Student: What is the target, and where is the site?

Tutor: It is a CPCC family cysteine-rich protein from Chitinophaga, possibly just one domain of it. The site spans helices, strands and loops, mixing hydrophobic and charged side chains.

Student: Here is the target sequence: MKTRIPREDAEELLARQRLAQLSAAERKAIATTIGLADESNITEELDAVHYLRSQLLAVTNEYIEQKLSQHQQQPIEIDGAPLLYEPCCCCGYRTISRREQLEICPVCFWEDDGSCEPERFSEENAMTLDEGMRNFKEWGVFDLKYKVNVTEEPEQYLRK

And here is the starting design, a 93-residue minibinder: MREELRRRVKRLLEFLREAAERGLPLPDVYARIVAYLQRFFANQDVSEEEKEEARQLALEHVRLYRRYLRTGDEAARREVEEIERRLEEILER

Folding the sequences together gives this model.
Amino acid sequence: MKTRIPREDAEELLARQRLAQLSAAERKAIATTIGLADESNITEELDAVHYLRSQLLAVTNEYIEQKLSQHQQQPIEIDGAPLLYEPCCCCGYRTISRREQLEICPVCFWEDDGSCEPERFSEENAMTLDEGMRNFKEWGVFDLKYKVNVTEEPEQYLRK
Amino acid sequence: MREELRRRVKRLLEFLREAAERGLPLPDVYARIVAYLQRFFANQDVSEEEKEEARQLALEHVRLYRRYLRTGDEAARREVEEIERRLEEILER
């Protein structure tokens, strides 16, 4: 028997599961950094959930269903769709919410400078797009020094 | 190299002002700040305490600049300028 839930509820459930898996120090670091100086009545927990949920907006239903089904030991089916982001010029995964807004792709770590011209040198990334693409194909990241910063699960995002 | 760092810091500060102007939710802004600052920290000898300070200052910049835009609070504007200088000190090393 499958449990059907709206996309927004699925995002929140997975965000809360991730929050529960963090250490007390990690949870405090998130909450201290993002929410507590504001005079709004936002609670520490709600700020942390909102932060973790924001990382899921473009993530596929299939990935979220998998993570939720594993944890809840029953099949989950999501009603709705992820937000459709733009493809990263370097890796092709749909990770960029808006072009040329300093966004950094979580799959390959390329900084979006608004151009997908292969031979153009990107000052922000200190190489041509072609070079970044070859590096991603070889290493899973556009530059090895950022290898620890990229997701180990790029399949969570749509591709082209 | 030092000129490139200054340019990148200037772009970060521009993003912080834009985030305040657009009224973006602070958790979403923080996610962007964390990702962008990681590019500085990968190339810099910055302590964990200074990394945390930079993240907190960047978020406080957005809060204070938003307050300035909403109310004209000149004290908030001056605090934003002090934050910008401290971020430059941390990130342009």
């Amino acid at each position: 028997m499958k449990t059907r839930i709206p996309r927004e509820d699925a995002e929140e459930l997975l965000a809360r599961q991730r929050l529960a898996q963090l250490s007390a120090a990690e949870r405090k670091a998130i909450a201290t950094t993002i929410g507590l100086a504001d005079e709004s009545n936002i609670t520490e927990e709600l700020d942390a959930v909102h932060y973790l949920r924001s990382q899921l907006l473009a993530v596929t239903n299939e990935y979220i269903e998998q993570k939720l089904s594993q944890h809840q030991q029953q099949p989950i089916e999501i009603d709705g769709a992820p937000l459709l982001y733009e493809p990263c010029c370097c890796c092709g995964y749909r990770t960029i919410s808006r072009r040329e807004q300093l966004e950094i792709c979580p799959v390959c770590f390329w900084e979006d400078d608004g151009s997908c011209e292969p031979e153009r040198f990107s000052e922000e990334n200190a190489m041509t797009l072609d070079e970044g693409m070859r590096n991603f194909k070889e290493w899973g990241v556009f530059d090895l020094k950022y290898k620890v910063n990229v997701t180990e699960e790029p399949e969570q995002y749509l591709r082209k | 190299m030092r000129e490139e760092l200054r340019r990148r810091v200037k772009r970060l500060l521009e993003f912080l002002r834009e985030a305040a102007e657009r009224g973006l939710p602070l958790p979403d802004v923080y996610a962007r700040i964390v990702a962008y600052l990681q590019r500085f920290f990968a190339n810099q000898d910055v302590s964990e305490e200074e990394k945390e300070e930079a993240r907190q200052l960047a978020l406080e910049h957005v809060r204070l600049y938003r307050r300035y835009l909403r109310t004209g609070d000149e004290a908030a504007r001056r605090e934003v300028e002090e934050i910008e200088r401290r971020l430059e000190e941390i990130l342009e090393r």

How should I read the results?

Tutor: All structures and binding outcomes come from computation, with no experiment behind them. Each step alters the binder and is compared with the best design so far, which changes only when a variant beats it.

Student: What does Ala31Phe do?

Tutor: The modelled interface deteriorates. Ala31, in the binder's second helix, rests against target Tyr51. With phenylalanine there is no reliable bound model, perhaps because the ring needs more room than this spot offers.

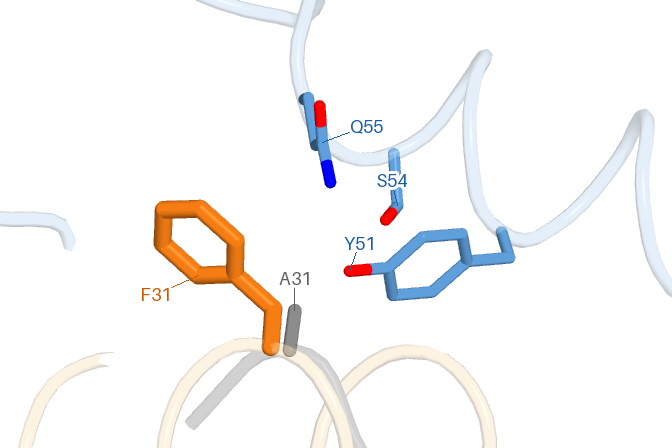
Ala31Phe near target Tyr51, Ser54 and Gln55, with the old side chain gray, the new one orange and target residues blue. Each close-up shows one of several predicted models, with close polar atoms joined by dashes; the text follows the consensus of the predictions, so the two can differ.

Student: What about Tyr30Arg, Asn43Leu and Glu60His?

Tutor: Predicted binding is far weaker, and the binder's placement becomes uncertain. Tyr30 lies against target Thr33, Ile34 and Tyr51, a largely nonpolar patch that probably suits arginine poorly. Leucine cannot keep Asn43's hydrogen bond to target Lys145, while Glu60 has no lasting contact to lose. The blame cannot be divided.

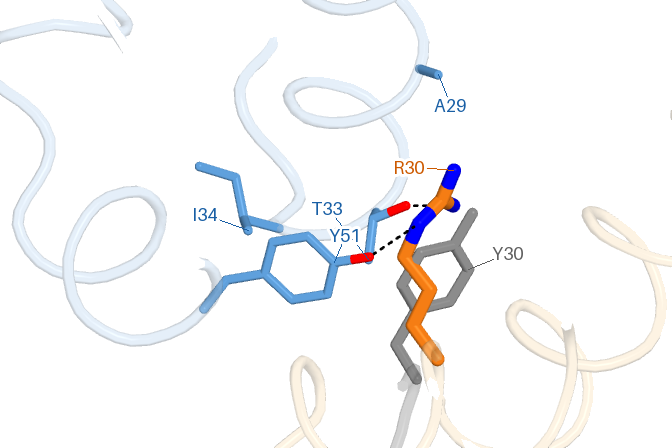
Tyr30Arg with target Ala29, Thr33, Ile34 and Tyr51.

Student: And Leu59Gly?

Tutor: The modelled interface improves, so Gly59 is carried forward. Leu59, in the third helix, leans on target Thr33 and Ile34, whereas glycine only grazes Thr33. Elsewhere, binder Arg7 gains a salt bridge to target Glu123, binder Ala35 meets Ile104, and binder Arg63 meets Gly35. Glycine usually costs helix stability, but removing bulk may let the binder settle more closely.

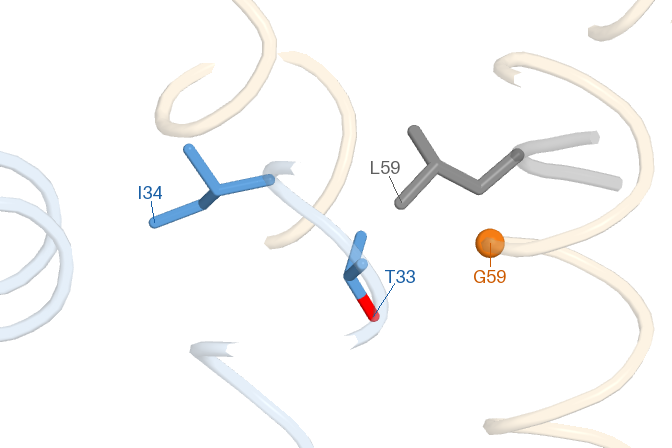
Leu59Gly beside target Thr33 and Ile34.

Student: How do Gln38Glu and Arg39Asn fare?

Tutor: They are predicted to destabilize the complex severely, leaving no trustworthy arrangement. Gln38 only brushes target Phe109 and Asn149. Arg39, in the second helix, lies against target Ile104, Phe109, Phe142 and Tyr146, forms a salt bridge with Glu111, and hydrogen-bonds to Asn125, Tyr146 and the backbone of Phe109 and Glu124. Asparagine lacks that reach and charge, the likelier cause.

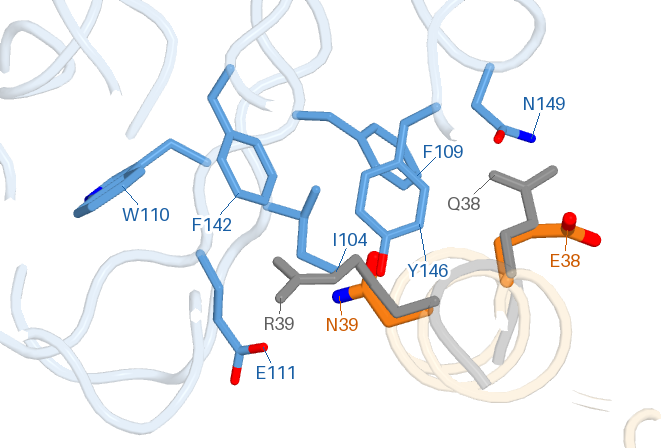
Arg39Asn and Gln38Glu laid onto the earlier design's pose, near target Ile104, Phe109, Glu111 and Tyr146.

Student: What happens with Tyr30Phe?

Tutor: Predicted binding is weaker. Tyrosine contacts target Ile30, Thr33 and Tyr51; phenylalanine contacts Ile34 and Tyr51, while binder Val34 picks up Thr33. Only a hydroxyl is removed, and it may help position the ring, though no hydrogen bond to the target accounts for this.

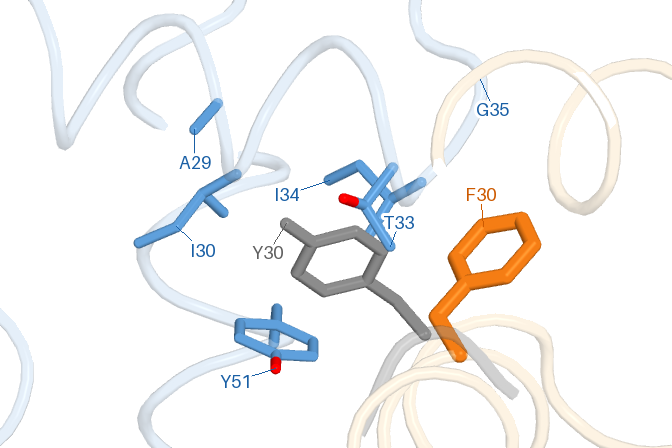
Tyr30Phe among target Ile30, Thr33, Ile34 and Tyr51.

Student: And Arg8Lys with Pro27Phe?

Tutor: The modelled interface is about as good as before, so neither is kept. In the first helix, Arg8's salt bridges to target Glu111 and Glu124 give way to a lysine hydrogen bond with Glu124's backbone, and binder Arg7 loses Glu123. Phe27 adds target Ile34 and Tyr51 to proline's contact with His50. Gains and losses may cancel.

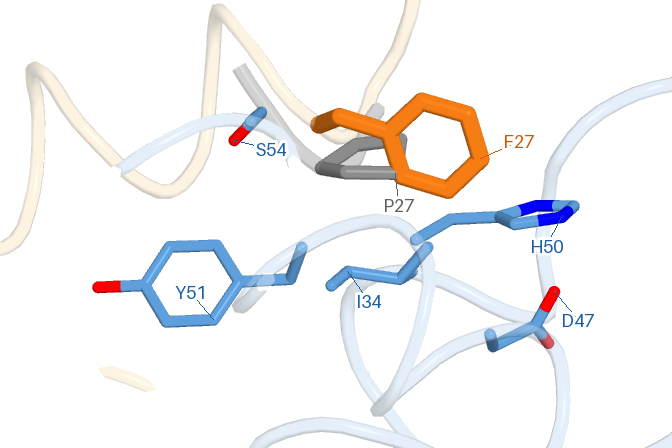
Pro27Phe near target Ile34, His50 and Tyr51.

Student: What about Tyr30Arg with Gln38Arg?

Tutor: The pair is predicted to weaken binding greatly, and no dependable complex emerges. Gln38's contacts are marginal, so I suspect the exchange of Tyr30's ring for a charge beside target Ile30 and Tyr51, although Arg38 could contribute.

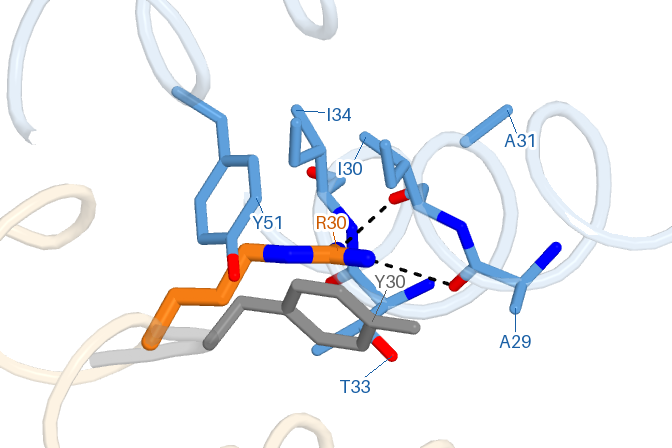
Tyr30Arg with target Ile30, Thr33, Ile34 and Tyr51.

Student: Suppose we combine Arg8Tyr, Arg11Val and Arg39Leu.

Tutor: Predicted binding is much weaker, with no convincing bound position. All of these arginines form salt bridges with the target: Arg8 with Glu111 and Glu124, Arg11 with Glu124, and Arg39 with Glu111. Neutral replacements probably leave that acidic patch short of partners.

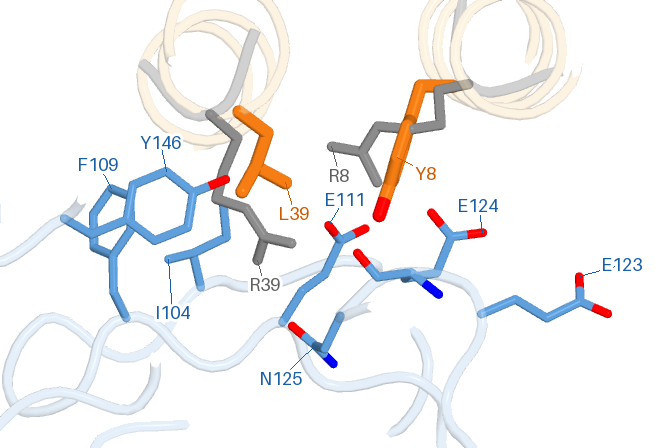
Arg39Leu and Arg8Tyr laid onto the earlier design's pose, near target Phe109, Glu111 and Glu124.

Student: And Arg8Tyr with Leu26Phe?

Tutor: The modelled interface deteriorates sharply. Tyr8 offers target Glu111 a hydrogen bond in place of arginine's salt bridges, and binder Arg7 loses its own to Glu123 and Glu124. Phe26 sits more fully against target Ile34 than leucine does, and binder Pro27 reaches Ser54, but this apparently cannot offset the lost charge pairing.

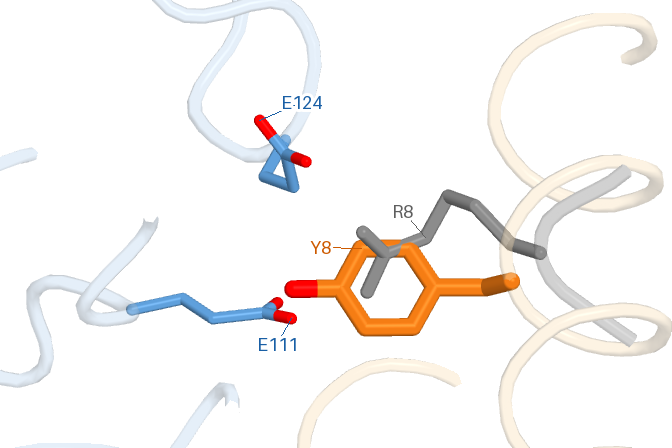
Arg8Tyr facing target Glu111 and Glu124.

Student: What do Tyr30Trp and Arg39Ser give?

Tutor: A large predicted destabilization of the complex, whose geometry becomes uncertain. Serine is too short to span Arg39's network around target Phe109 and Glu111, and tryptophan may crowd Tyr30's place by target Thr33 and Tyr51. Either could be responsible.

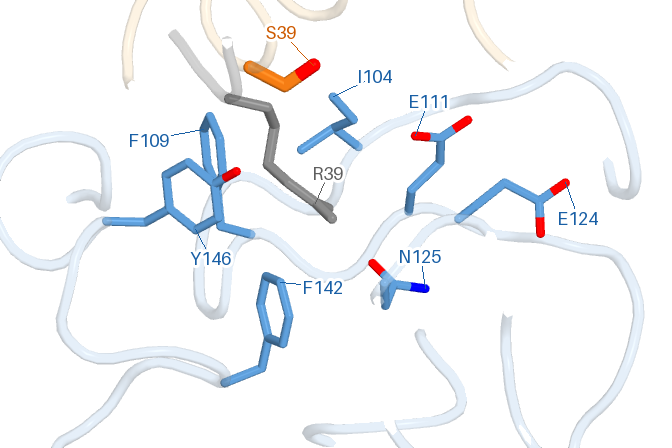
Arg39Ser with target Ile104, Phe109, Glu111 and Tyr146.

Student: How about Gln38Asn and Gln56Arg?

Tutor: These are predicted to strengthen binding, and both join the best design so far. Asn38 keeps glutamine's light contact with target Phe109 and Asn149 and adds Tyr146. Gln56 has no lasting partner, while Arg56 just reaches target Thr32. Binder Val34 now meets target Thr33 and Tyr51, and binder Glu52 forms a salt bridge with Lys28, though binder Arg63 leaves Gly35. The benefit may come from this wider adjustment.

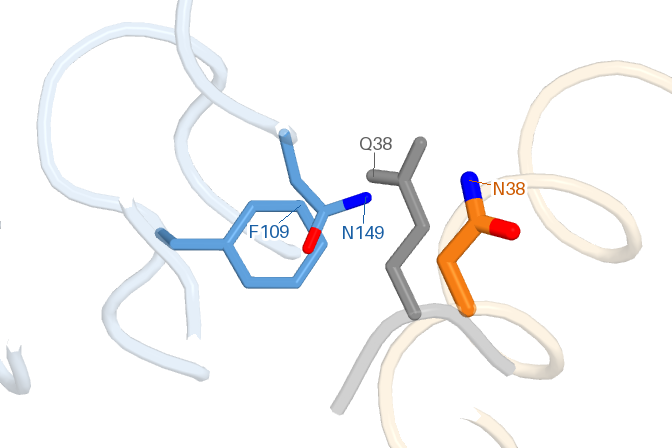
Gln38Asn near target Phe109 and Asn149.

Student: What follows from Met1Gly, Arg32Gln and Tyr36Lys?

Tutor: The set is predicted to stabilize the complex and is carried forward. Tyr36 lies against target Leu102, Ile104 and Glu111. Lys36 keeps Ile104, hydrogen-bonds to Leu102's backbone and forms a salt bridge with Glu111. Gln32 stays against target Glu103, trading arginine's hydrogen bond to the Gln101 backbone for one to the Ile104 backbone. Position 1 has no steady contact either way.

Binder Ile33 also gains target Thr33, while binder Arg22 loses both a hydrogen bond to Gln101 and a likely repulsion from Arg98. Lysine suits the acidic patch, but no replacement can be credited alone.

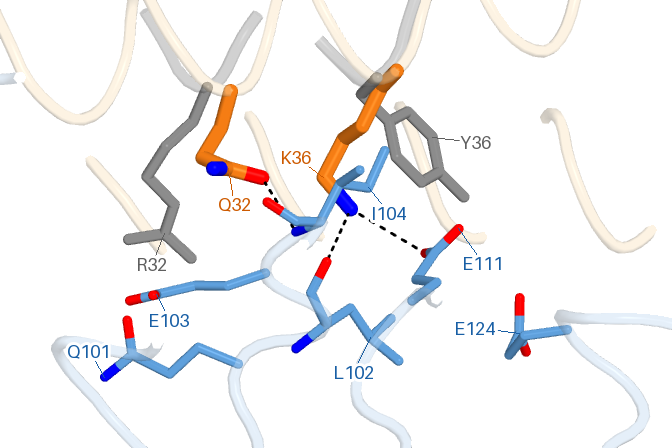
Tyr36Lys and Arg32Gln with target Leu102, Glu103, Ile104 and Glu111.

Student: And Phe15Trp, Tyr30Phe and Ala35Phe?

Tutor: Predicted binding is essentially unchanged, so they are not adopted. Phe15 merely skims target Gln101, whereas Trp15 hydrogen-bonds to its backbone and rests on Leu102. Phe30 keeps tyrosine's current neighbors, and Phe35 adds target Pro106 to alanine's Ile104 and Phe109. The extra contact brings no net benefit.

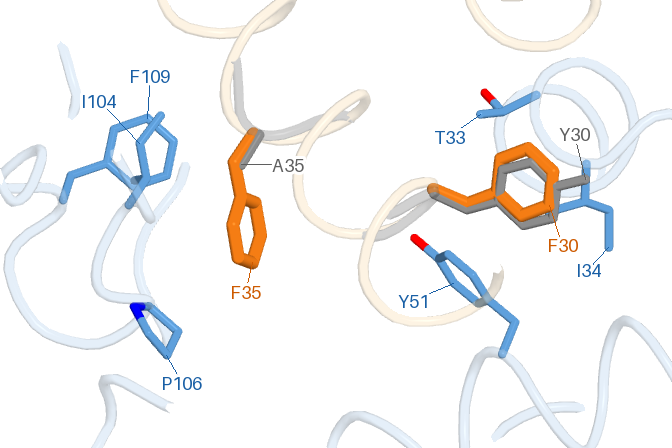
Tyr30Phe and Ala35Phe with target Thr33, Ile34, Tyr51, Ile104, Pro106 and Phe109.

Student: What about just Tyr30Phe and Ala35Phe?

Tutor: This pair is predicted to weaken binding. The rings touch the same residues as in the previous step, but binder Arg63 loses its hydrogen bond to the target's Thr33 backbone. Since the variants differ only at position 15, tryptophan there appears to offset the pair's cost.

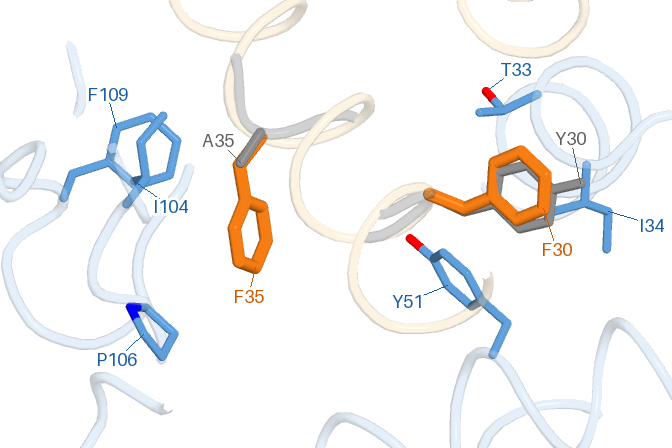
Tyr30Phe near target Thr33, Ile34 and Tyr51, and Ala35Phe near target Ile104, Pro106 and Phe109.

Student: How do Tyr30Gln, Asn43Gln and Glu52Arg turn out?

Tutor: The modelled interface deteriorates greatly. Gln30 keeps tyrosine's neighbors but offers no aromatic face. Gln43 retains the hydrogen bond to target Tyr146 and loses the one to Lys145. Reversing the charge at 52 removes the salt bridge to target Lys28. Binder Arg55 and Arg63 also lose contacts, suggesting that the third helix loosens its hold.

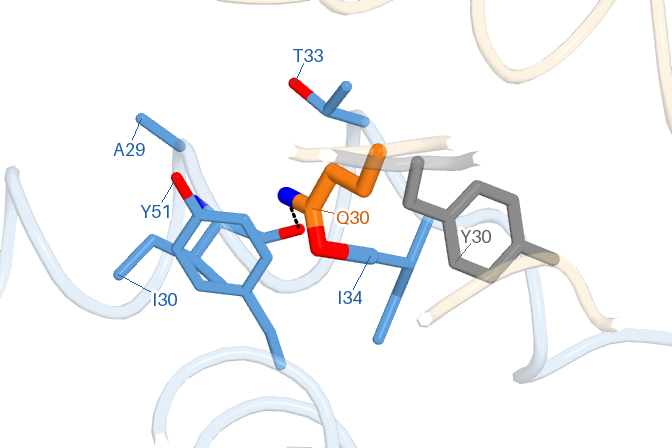
Tyr30Gln among target Thr33, Ile34 and Tyr51.

Student: And Pro27Ile, Ala31Gln and Gln32Arg?

Tutor: Predicted binding is far weaker. Ile27 adds target Tyr51 and Ser54 to His50, and Gln31 hydrogen-bonds to Ser54, where alanine only brushes Tyr51 and Gln55. Arg32 forms a salt bridge with target Glu103 but gives up the Ile104 backbone bond. Meanwhile binder Ile33 and Val34 lose target Thr33, and binder Ala35 loses Phe109. The larger side chains may push the second helix out of place.

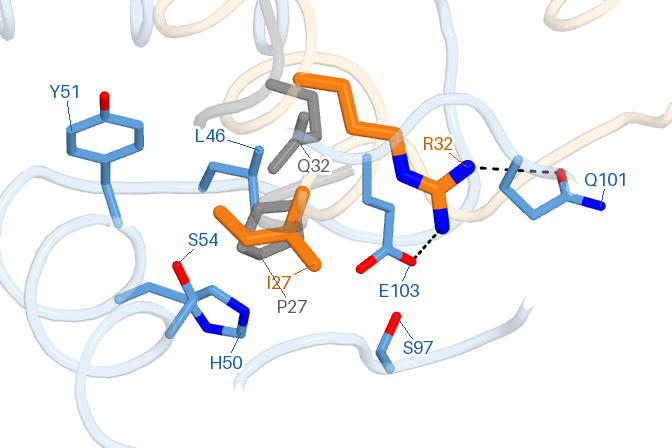
Gln32Arg and Pro27Ile with target His50, Tyr51, Ser54, Gln101 and Glu103.

Student: What about Arg39Tyr, Asn43Asp and Arg56His?

Tutor: They are predicted to destabilize the complex. Tyr39 still lies against target Phe109 and Tyr146, but arginine's salt bridge and hydrogen bonds are gone, probably the main cost. Asp43 trades asparagine's hydrogen bonds for a salt bridge with target Lys145, and His56 keeps Thr32. Binder Tyr30, Ile33 and Val34 also lose contacts.

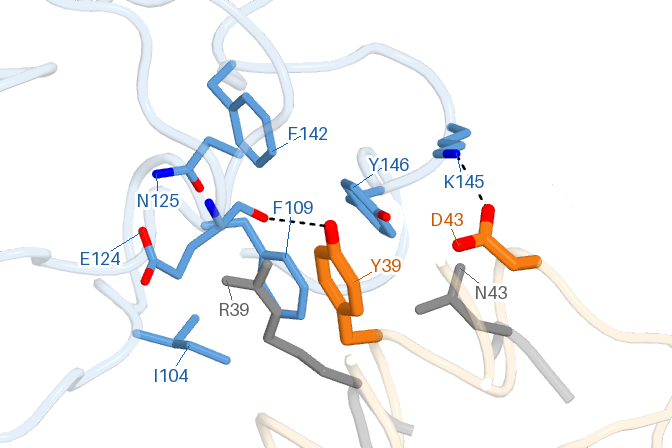
Arg39Tyr and Asn43Asp with target Phe109, Glu124, Lys145 and Tyr146.

Student: And Tyr30His, Asn38Glu and Arg39Leu?

Tutor: Predicted binding is much weaker. His30 loses target Ile34, while Glu38 moves closer to Phe109 and hydrogen-bonds to Asn149. Leu39 preserves much of arginine's nonpolar contact but cannot pair with target Glu111, and binder Glu52 loses Lys28. Hydrophobic contact alone seems insufficient at 39, though the replacements are not separated.

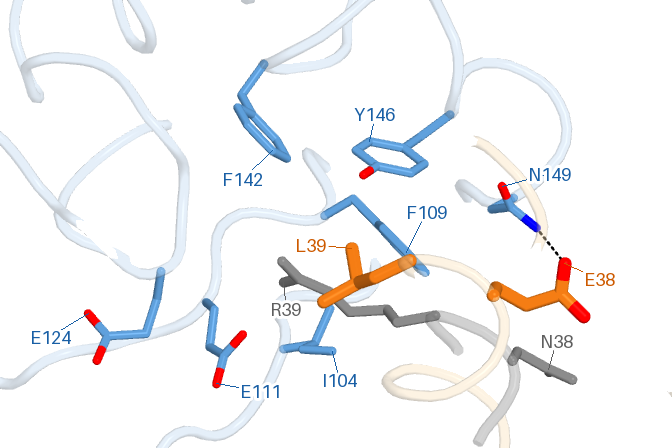
Arg39Leu and Asn38Glu with target Ile104, Phe109, Glu111, Tyr146 and Asn149.

Student: Which design comes out best overall?

Tutor: The one carrying Met1Gly, Arg32Gln, Tyr36Lys, Gln38Asn, Gln56Arg and Leu59Gly. Its interface is confidently modelled, and its predicted binding is far stronger than the starting design's.

Its sequence is: GREELRRRVKRLLEFLREAAERGLPLPDVYAQIVAKLNRFFANQDVSEEEKEEARRLAGEHVRLYRRYLRTGDEAARREVEEIERRLEEILER

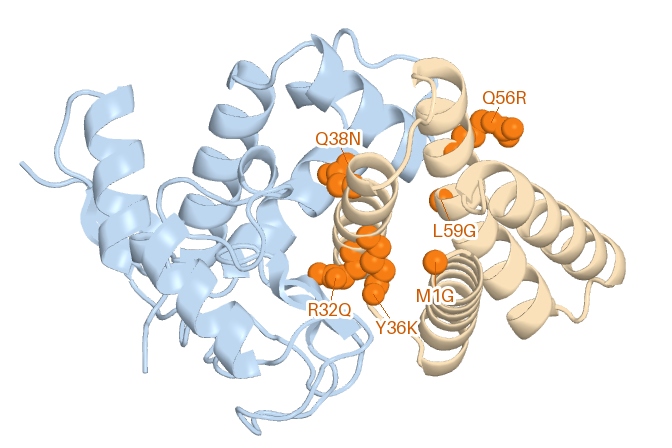
The whole final complex, with the target pale blue, the binder pale orange and side chains that differ from the start as orange spheres.

Student: So what does this target want from a binder?

Tutor: The predictions favor positive charge facing target Glu111, Glu123 and Glu124, supplied by binder Arg7, Arg8, Arg11, Lys36 and Arg39. Arg39 appears central, combining nonpolar contact, hydrogen bonds and a salt bridge. Every variant replacing it fares worse, though each has other changes too.

They also favor tyrosine at binder position 30, against target Thr33, Ile34 and Tyr51, and small side chains at 31 and 59. Polar residues complete the modelled interface: binder Gln32 bonds to the target's Ile104 backbone, Asn43 to Lys145 and Tyr146, Glu52 to Lys28, and Arg63 to the backbone of Thr33 and Ile34.

The predictions argue against stripping charge opposite the acidic patch, giving up Tyr30, crowding position 31, or adding bulk simply to make more contact.